A binder for this site faces a mixed chemical problem. Oily patches, charged side chains and backbone amides lie close together across helices, strands and loops. Covering an oily patch releases water favorably, but burying a polar group is costly unless it finds a partner. The target is a winged helix-turn-helix domain-containing protein from Aphanizomenon flos-aquae WA102, and the binder is a nanobody with three binding loops, CDR1 to CDR3.

Target: MSNSNPTQAQVILDHLLSGKPLTALDALNEYGCFRLAARVHELRRAGHDIQEVMVSSKAGKRHAQYFIRTFQLEAA

Starting nanobody: QVQLVESGGGLVQAGGSLRLSCAASRRKINAPVLAWFRQAPGKEREFVAKIRSSNLSTTYGDSVKGRFTISRDNAEYLVYLQMDSLKPEDTAVYYCAASTGIKNATREEDYKYWGQGTQVTVSS

Predicted complex (target, then binder):
Amino acid sequence: MSNSNPTQAQVILDHLLSGKPLTALDALNEYGCFRLAARVHELRRAGHDIQEVMVSSKAGKRHAQYFIRTFQLEAA
Amino acid sequence: QVQLVESGGGLVQAGGSLRLSCAASRRKINAPVLAWFRQAPGKEREFVAKIRSSNLSTTYGDSVKGRFTISRDNAEYLVYLQMDSLKPEDTAVYYCAASTGIKNATREEDYKYWGQGTQVTVSS
Repeated sequence: MSNSNPTQAQVILDHLLSGKPLTALDALNEYGCFRLAARVHELRRAGHDIQEVMVSSKAGKRHAQYFIRTFQLEAA
Repeated sequence: QVQLVESGGGLVQAGGSLRLSCAASRRKINAPVLAWFRQAPGKEREFVAKIRSSNLSTTYGDSVKGRFTISRDNAEYLVYLQMDSLKPEDTAVYYCAASTGIKNATREEDYKYWGQGTQVTVSS
């Protein structure tokens, strides 16, 4: 496996596993990802439980916000 | 190295109950799947139970169905294994584990984070 740079899918997975949600605009601005839905499809096929909720913009348009639900375990 | 810590193991009589708990060792862990495995002397590590964060669905190994319950305590940030109607064949080291994926999460190789284990001994 190449160790040069992470793929866009891996970068997006790391973002979601940290507990942060992600929209297509966020993915474009933060990671240069133009096709978030395609990356999410790939990650779902790889067995990642990526969920989505529809959110509204100021202009009233609805778009997907993706996230992974996680259990948080705290150190004692 | 070890990223999870189990507690609550001990000696118990057959028919008794124990509750195991699992926490992070040093830093917070986020995981979509949490599980328990066990290993008896001379045997391979065996899947016991898992819980999935997205829908709280649970899955149990055949030998423990109806007797063991995996659960989550959001207030204390712990995961539990409640073990009821214990039998001598439940004697084993019990391990907590966490995975980043949900596919085939019943095998040892599906889990990234592990504890060092806690001994449960069930006497007759």

Every structure and binding change here comes from computation, with nothing measured at the bench. Numbering is sequential along each chain and follows no antibody scheme. Each round mutates the nanobody's working design, the best so far.

## Round 1: Around target Leu17

Q: Do Ala31 to Pro, Pro32 to Ala and Thr100 to Ser make the binder stickier? Ala31 hydrogen-bonds backbone to backbone with target Phe71. Pro32 and Thr100 rest on target Leu17, and Thr100 also bonds to target His48.

A: No, it is predicted to be far less sticky, with no reliable pose. Proline lacks a backbone NH, which could disrupt the Phe71 pairing, and the other mutations trim the cover over Leu17.

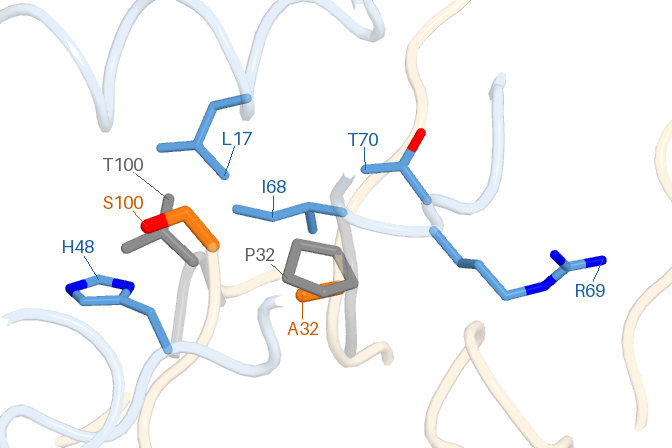
Thr100 to Ser and Pro32 to Ala are overlaid on the earlier pose near target Leu17 and His48, with old side chains gray, new ones orange and target residues blue. The close-ups each come from a single predicted structure, whose polar contacts are dashed; only those that persist from model to model count as bonds in the text.

## Round 2: Along CDR1

Q: If we swap in Ile29 to Pro, Ala31 to Ser and Pro32 to His, does the hold change? Ile29 and Ala31 pair with the backbone of target Leu73 and Phe71, respectively, while Pro32 touches target Leu17.

A: Yes, the predicted hold is much weaker, and the pose is uncertain. Proline may again interrupt backbone pairing, though it cannot be blamed alone.

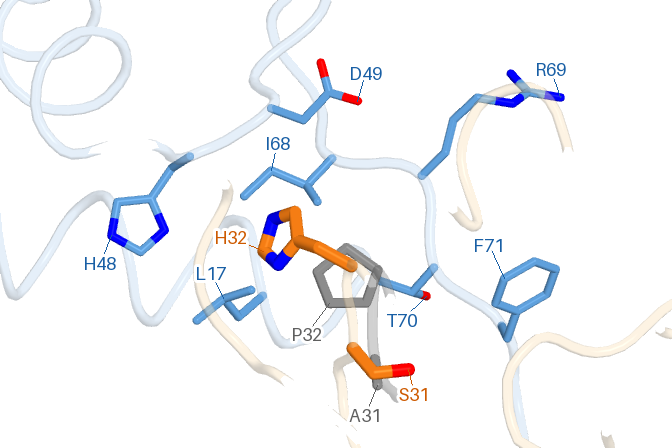
Pro32 to His and Ala31 to Ser are overlaid on the earlier pose near target Leu17 and Phe71.

## Round 3: All three loops

Q: How does binding compare with Lys28 to His, Ser54 to Asp and Ile102 to His? Lys28 lies against target Glu74, Ser54 hydrogen-bonds to target Asp49, and Ile102 grazes target Gly47.

A: Modelled binding is weaker than the working design's, without a dependable pose. Repulsion between the new aspartate and Asp49 is one plausible cause.

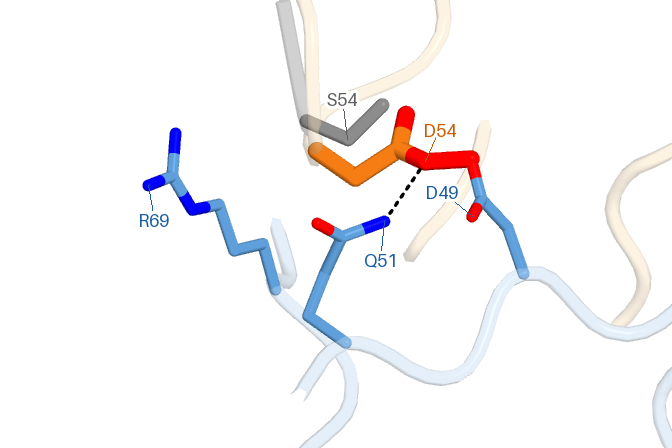
Ser54 to Asp is shown with target Asp49, Gln51 and Arg69.

## Round 4: Around target Phe71

Q: What do Ala31 to Tyr, Leu34 to Ile and Ser53 to Trp do to the interaction? All three original residues meet target Phe71. Leu34 also touches target Leu73, while Ser53 touches target Arg69 and bonds to the backbone of target Thr70.

A: They are predicted to loosen it, leaving the placement unclear. Two large rings may crowd this region.

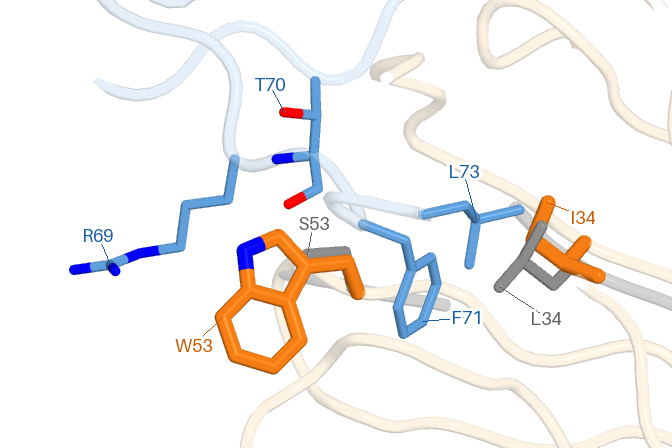
Ser53 to Trp and Leu34 to Ile are shown with target Arg69, Thr70, Phe71 and Leu73.

## Round 5: Rings and a charge

Q: What follows from Arg27 to Tyr, Ile29 to Trp, Ser53 to Asp and Ile102 to Val? Arg27 brushes target Leu73 and Ala75, and Ile29 pairs with Leu73. Ser53 sits against target residues 69 to 71, and Ile102 grazes target Gly47.

A: Predicted engagement is weaker, and no clear pose emerges. Aspartate might suit nearby Arg69, but could be costly to bury beside Phe71.

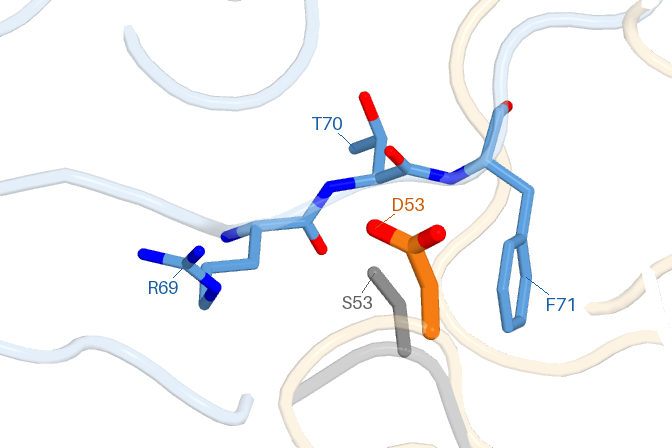
Ser53 to Asp is overlaid on the earlier pose beside target Arg69, Thr70 and Phe71.

## Round 6: Two lysines and two neutral residues

Q: Do Lys28 to Leu, Leu56 to Phe, Thr100 to Ile and Lys103 to Asp add stickiness? In order, the original residues touch target Glu74, Phe71, Leu17 and Gly47.

A: No, the model makes the binder far less sticky and cannot place it reliably. Losing two positive charges and adding a negative one may be unfavorable near target Glu74 and Asp49.

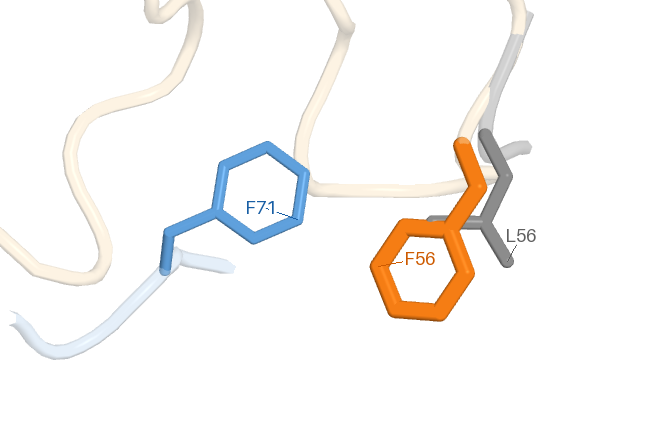
Leu56 to Phe is overlaid on the earlier pose beside target Phe71.

## Round 7: Within CDR2

Q: Does the hold change with Arg52 to Tyr, Ser53 to Gly and Leu56 to Met? Arg52 skims target Asp49 and Phe71, while Ser53 and Leu56 both lean on that phenylalanine.

A: Yes, the binder is predicted to lose hold, and its pose is unresolved. Glycine and methionine add flexibility, which might weaken the fit around the ring.

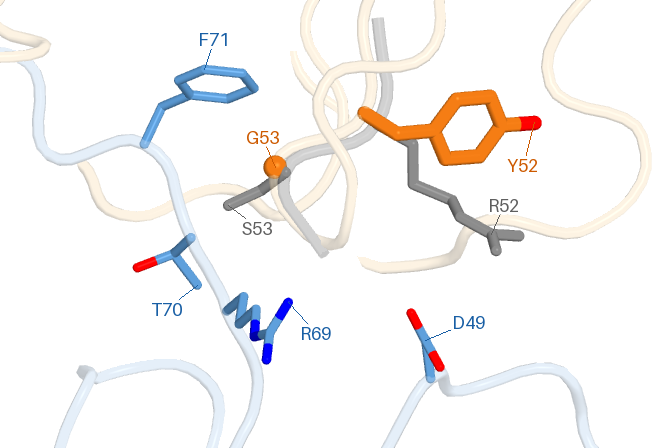
Ser53 to Gly and Arg52 to Tyr are shown with target Asp49 and residues 69 to 71.

## Round 8: CDR1 and CDR3

Q: How does the variant with Ile29 to Tyr, Ala31 to Thr, Gly101 to Thr and Ile102 to Lys compare? Ile29 and Ala31 pair with the target's strand, while Gly101 and Ile102 lie lightly against target Gly47.

A: It is expected to bind more weakly than the working design. Without a trustworthy pose, contacts cannot explain why.

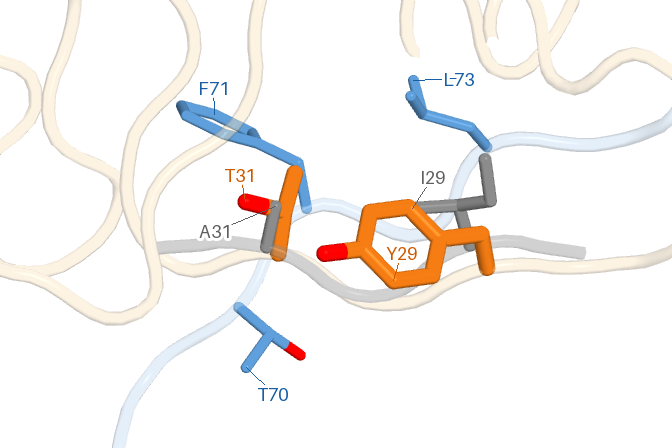
Ile29 to Tyr and Ala31 to Thr are shown with target Thr70, Phe71 and Leu73.

## Round 9: Position 53

Q: What does Ser53 to Ala do to the interaction? The serine nestles against target Arg69, Thr70 and Phe71, hydrogen-bonding to the Thr70 backbone.

A: It tightens the predicted interaction and enters the working design. Alanine keeps the same neighbors without the hydrogen bond. That bond may not have repaid the cost of stripping water from the hydroxyl.

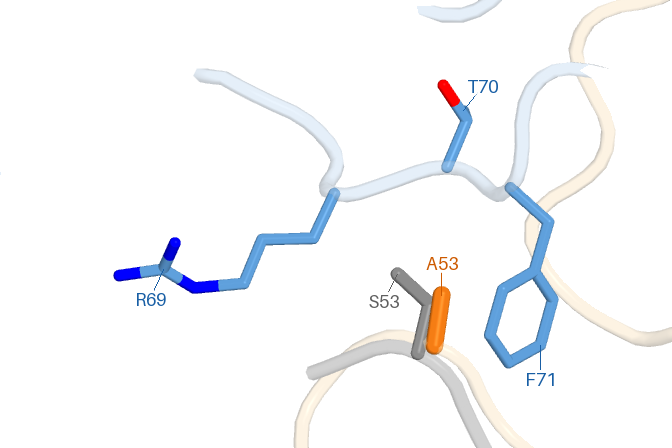
Ser53 to Ala is shown with target Arg69, Thr70 and Phe71.

## Round 10: Two flanks

Q: What should we expect from Asn30 to Leu, Ala31 to Val, Gly101 to Asn and Lys103 to Phe? Asn30 touches target Thr70, and Ala31 pairs with target Phe71. Gly101 skims target residues 47 to 49, while Lys103 bonds to Gly47 and touches Asp49 there.

A: Predicted engagement is stronger, and all four carry forward. Leu30 also reaches target Gln72, and Val31 keeps its pairing. Asn101 bonds to the backbone of target Ala46, while Phe103 spreads over target Arg45, Ala46 and Gly47. Broader coverage probably helps, although binder Pro32 eases off target Leu17, and no mutation earns individual credit.

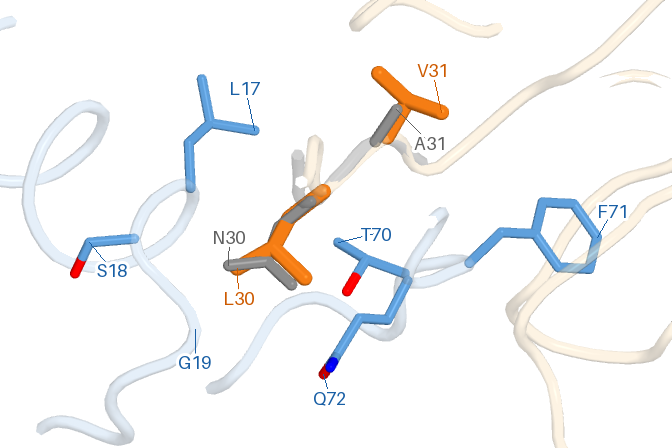
Asn30 to Leu and Ala31 to Val are shown near target Leu17, Thr70, Phe71 and Gln72.

## Round 11: Neutral swaps

Q: Is the binder stickier with Val31 to Leu, Ser54 to Thr, Ile102 to Val and Phe103 to Leu? Val31, Ser54 and Ile102 hydrogen-bond to target Phe71, Asp49 and Gly47, respectively. Phe103 covers target residues 45 to 47.

A: No, it is computed to be less sticky. Those bonds survive, but Leu103 retains only Gly47, suggesting that the ring's reach matters.

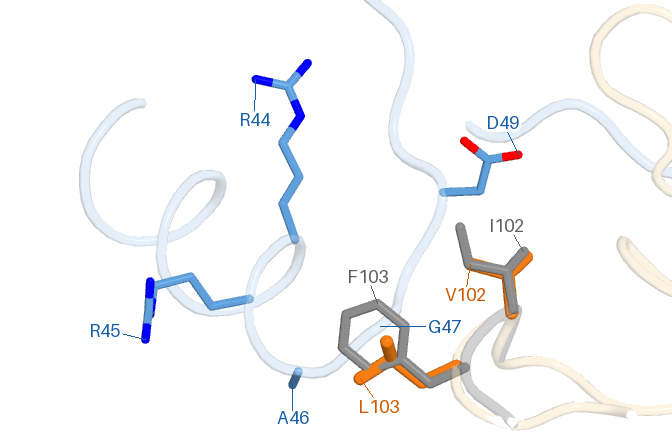
Phe103 to Leu and Ile102 to Val are shown with target Arg45, Ala46, Gly47 and Asp49.

## Round 12: Larger side chains

Q: Do Leu30 to Trp, Ser54 to Lys and Asn101 to Leu alter the hold? Leu30 touches target Thr70 and Gln72, Ser54 bonds to target Asp49, and Asn101 to target Ala46.

A: Yes, the modelled hold weakens sharply. Lys54 forms a salt bridge with Asp49, but Trp30 finds no new partners, Leu101 loses the Ala46 bond, and binder Phe103 slips off target Arg45. The losses may outweigh the charge pair.

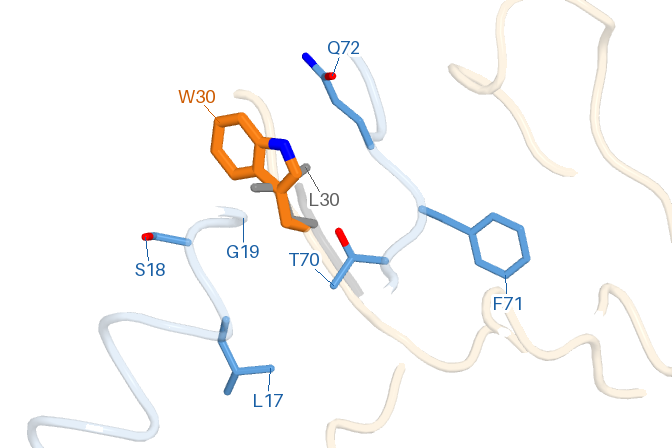
Leu30 to Trp is shown near target Leu17, Thr70 and Gln72.

## Round 13: Aliphatic replacements

Q: How does binding compare with Ile29 to Leu, Arg52 to Ile and Ile102 to Val? The isoleucines touch and pair with target Leu73 and Gly47, respectively, and Ile102 also meets target Asp49. Arg52 only grazes target Asp49 and Phe71.

A: Predicted binding is tighter, so all three join the working design. Both backbone pairings persist with somewhat less packing, and Ile52 stays peripheral. The contacts do not explain the gain.

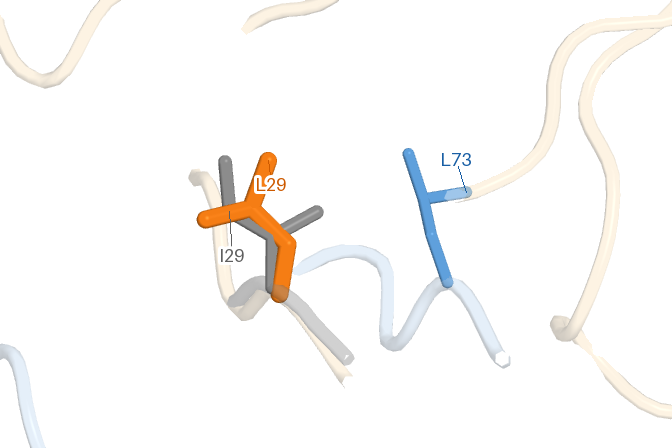
Ile29 to Leu is shown beside target Leu73.

## Round 14: Position 102

Q: What does Val102 to Gln do to the interaction? Valine pairs with the backbone of target Gly47 and rests on target Asp49.

A: It loosens the modelled interaction. Glutamine keeps both contacts, but binder Phe103 leaves target Arg45, and binder Ala24 loses its bond to target Ala76. A compact, branched side chain may hold the loop in a better shape.

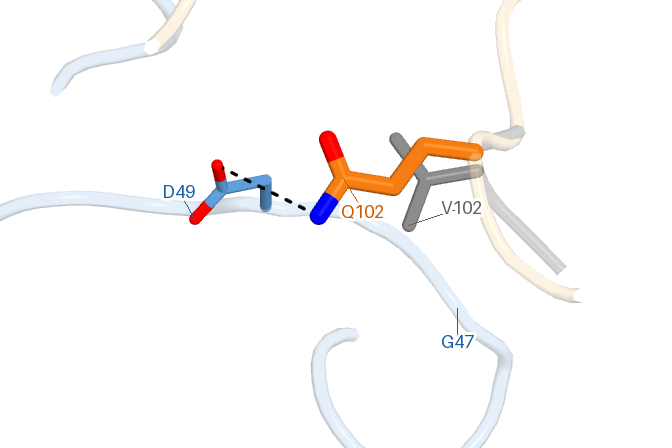
Val102 to Gln is shown with target Gly47 and Asp49.

## Round 15: Position 53 again

Q: What follows from Ala53 to Ser? The alanine sits against target Arg69, Thr70 and Phe71.

A: Predicted engagement is much weaker. Serine now bonds to the Arg69 backbone, while binder Lys28 loses touch with target Gln72. As in round 9, this spot seems to prefer a plain methyl group even when a hydroxyl finds a partner.

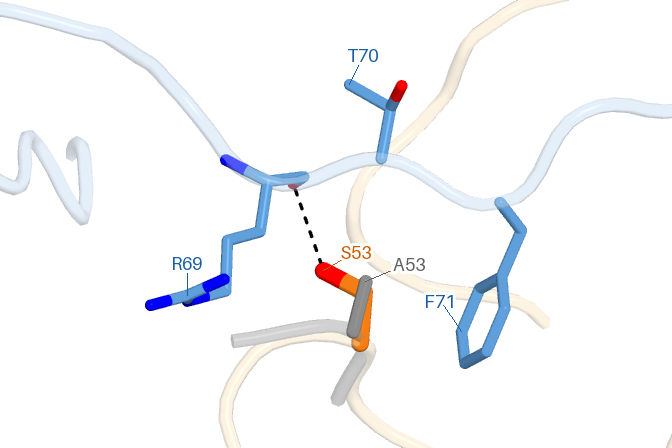
Ala53 to Ser is shown with target Arg69, Thr70 and Phe71.

## Round 16: Charge and flexibility

Q: Do Arg27 to Trp, Lys28 to His, Pro32 to Gly and Asn101 to Asp make the binder stickier? Arg27 and Pro32 brush the target, Lys28 touches target Gln72, and Asn101 bonds to the backbone of target Ala46.

A: No, it is predicted to be far less sticky, with no settled pose. Glycine may slacken CDR1, and aspartate cannot donate a side-chain hydrogen bond as asparagine can.

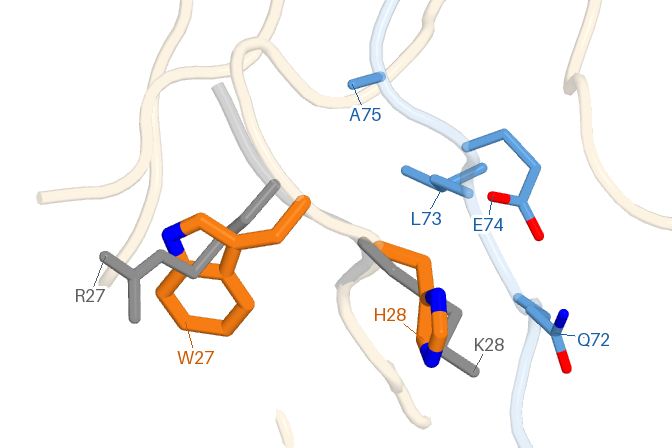
Lys28 to His and Arg27 to Trp are overlaid on the earlier pose beside target residues 72 to 75.

## Round 17: Smaller side chains

Q: Does the hold change with Lys28 to Thr, Leu30 to Thr, Val31 to Ala and Leu34 to Val? Together, the original residues line target Thr70 through Leu73.

A: Yes, the predicted hold is much weaker. Thr30 gains a bond to the backbone of target Leu17, but Thr28 leaves target Gln72 and Val34 no longer reaches Leu73. Binder Arg72 also ends up near the like-charged target Arg69. Thinner packing and repulsion may both contribute.

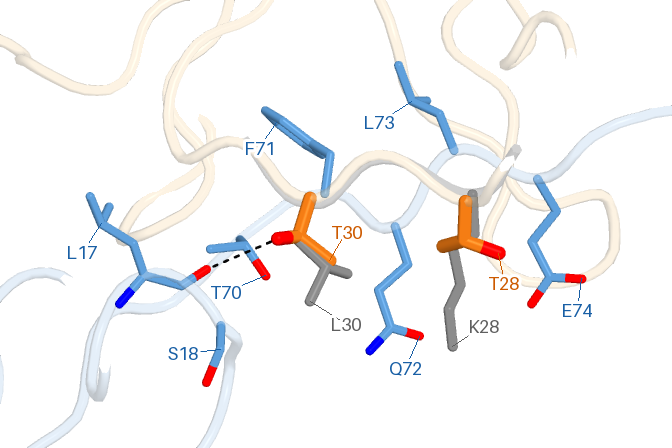
Leu30 to Thr and Lys28 to Thr are shown with target Leu17 and residues 70 to 74.

## What this target wants

The best design is the one from round 13. It is predicted to bind far better than the start, though its modelled interface is only moderately certain.

Final nanobody: QVQLVESGGGLVQAGGSLRLSCAASRRKLLVPVLAWFRQAPGKEREFVAKIIASNLSTTYGDSVKGRFTISRDNAEYLVYLQMDSLKPEDTAVYYCAASTNVFNATREEDYKYWGQGTQVTVSS

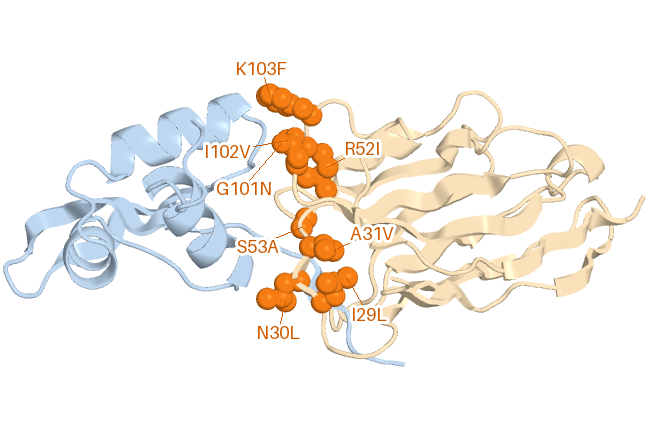
The final complex shows the target in pale blue, the binder in pale orange and the side chains that differ from the start as orange spheres.

The predictions favor a binder that pairs with the target's backbone and surrounds target Phe71 with modest nonpolar side chains. Binder Leu29 and Val31 pair with target Leu73 and Phe71, and framework Ala24 adds bonds to target Glu74 and Ala76. Binder Leu34, Ile51, Ala53, Leu56 and Val79 gather around Phe71, with Leu30 alongside.

On the other flank, the favored design uses small polar binder residues, Ser54 against target Asp49 and Thr100 against target Leu17 and His48. Binder Asn101, Val102 and Phe103 present an amide, a compact branched side chain and a ring to target residues 45 to 49.

The firmest preferences, each tested alone, are alanine over serine at binder position 53 and valine over glutamine at 102. More tentatively, the predictions argue against proline at 29 or 31, bulky rings in CDR1, new acidic residues near target Asp49, and shrinking the side chains along the target's strand.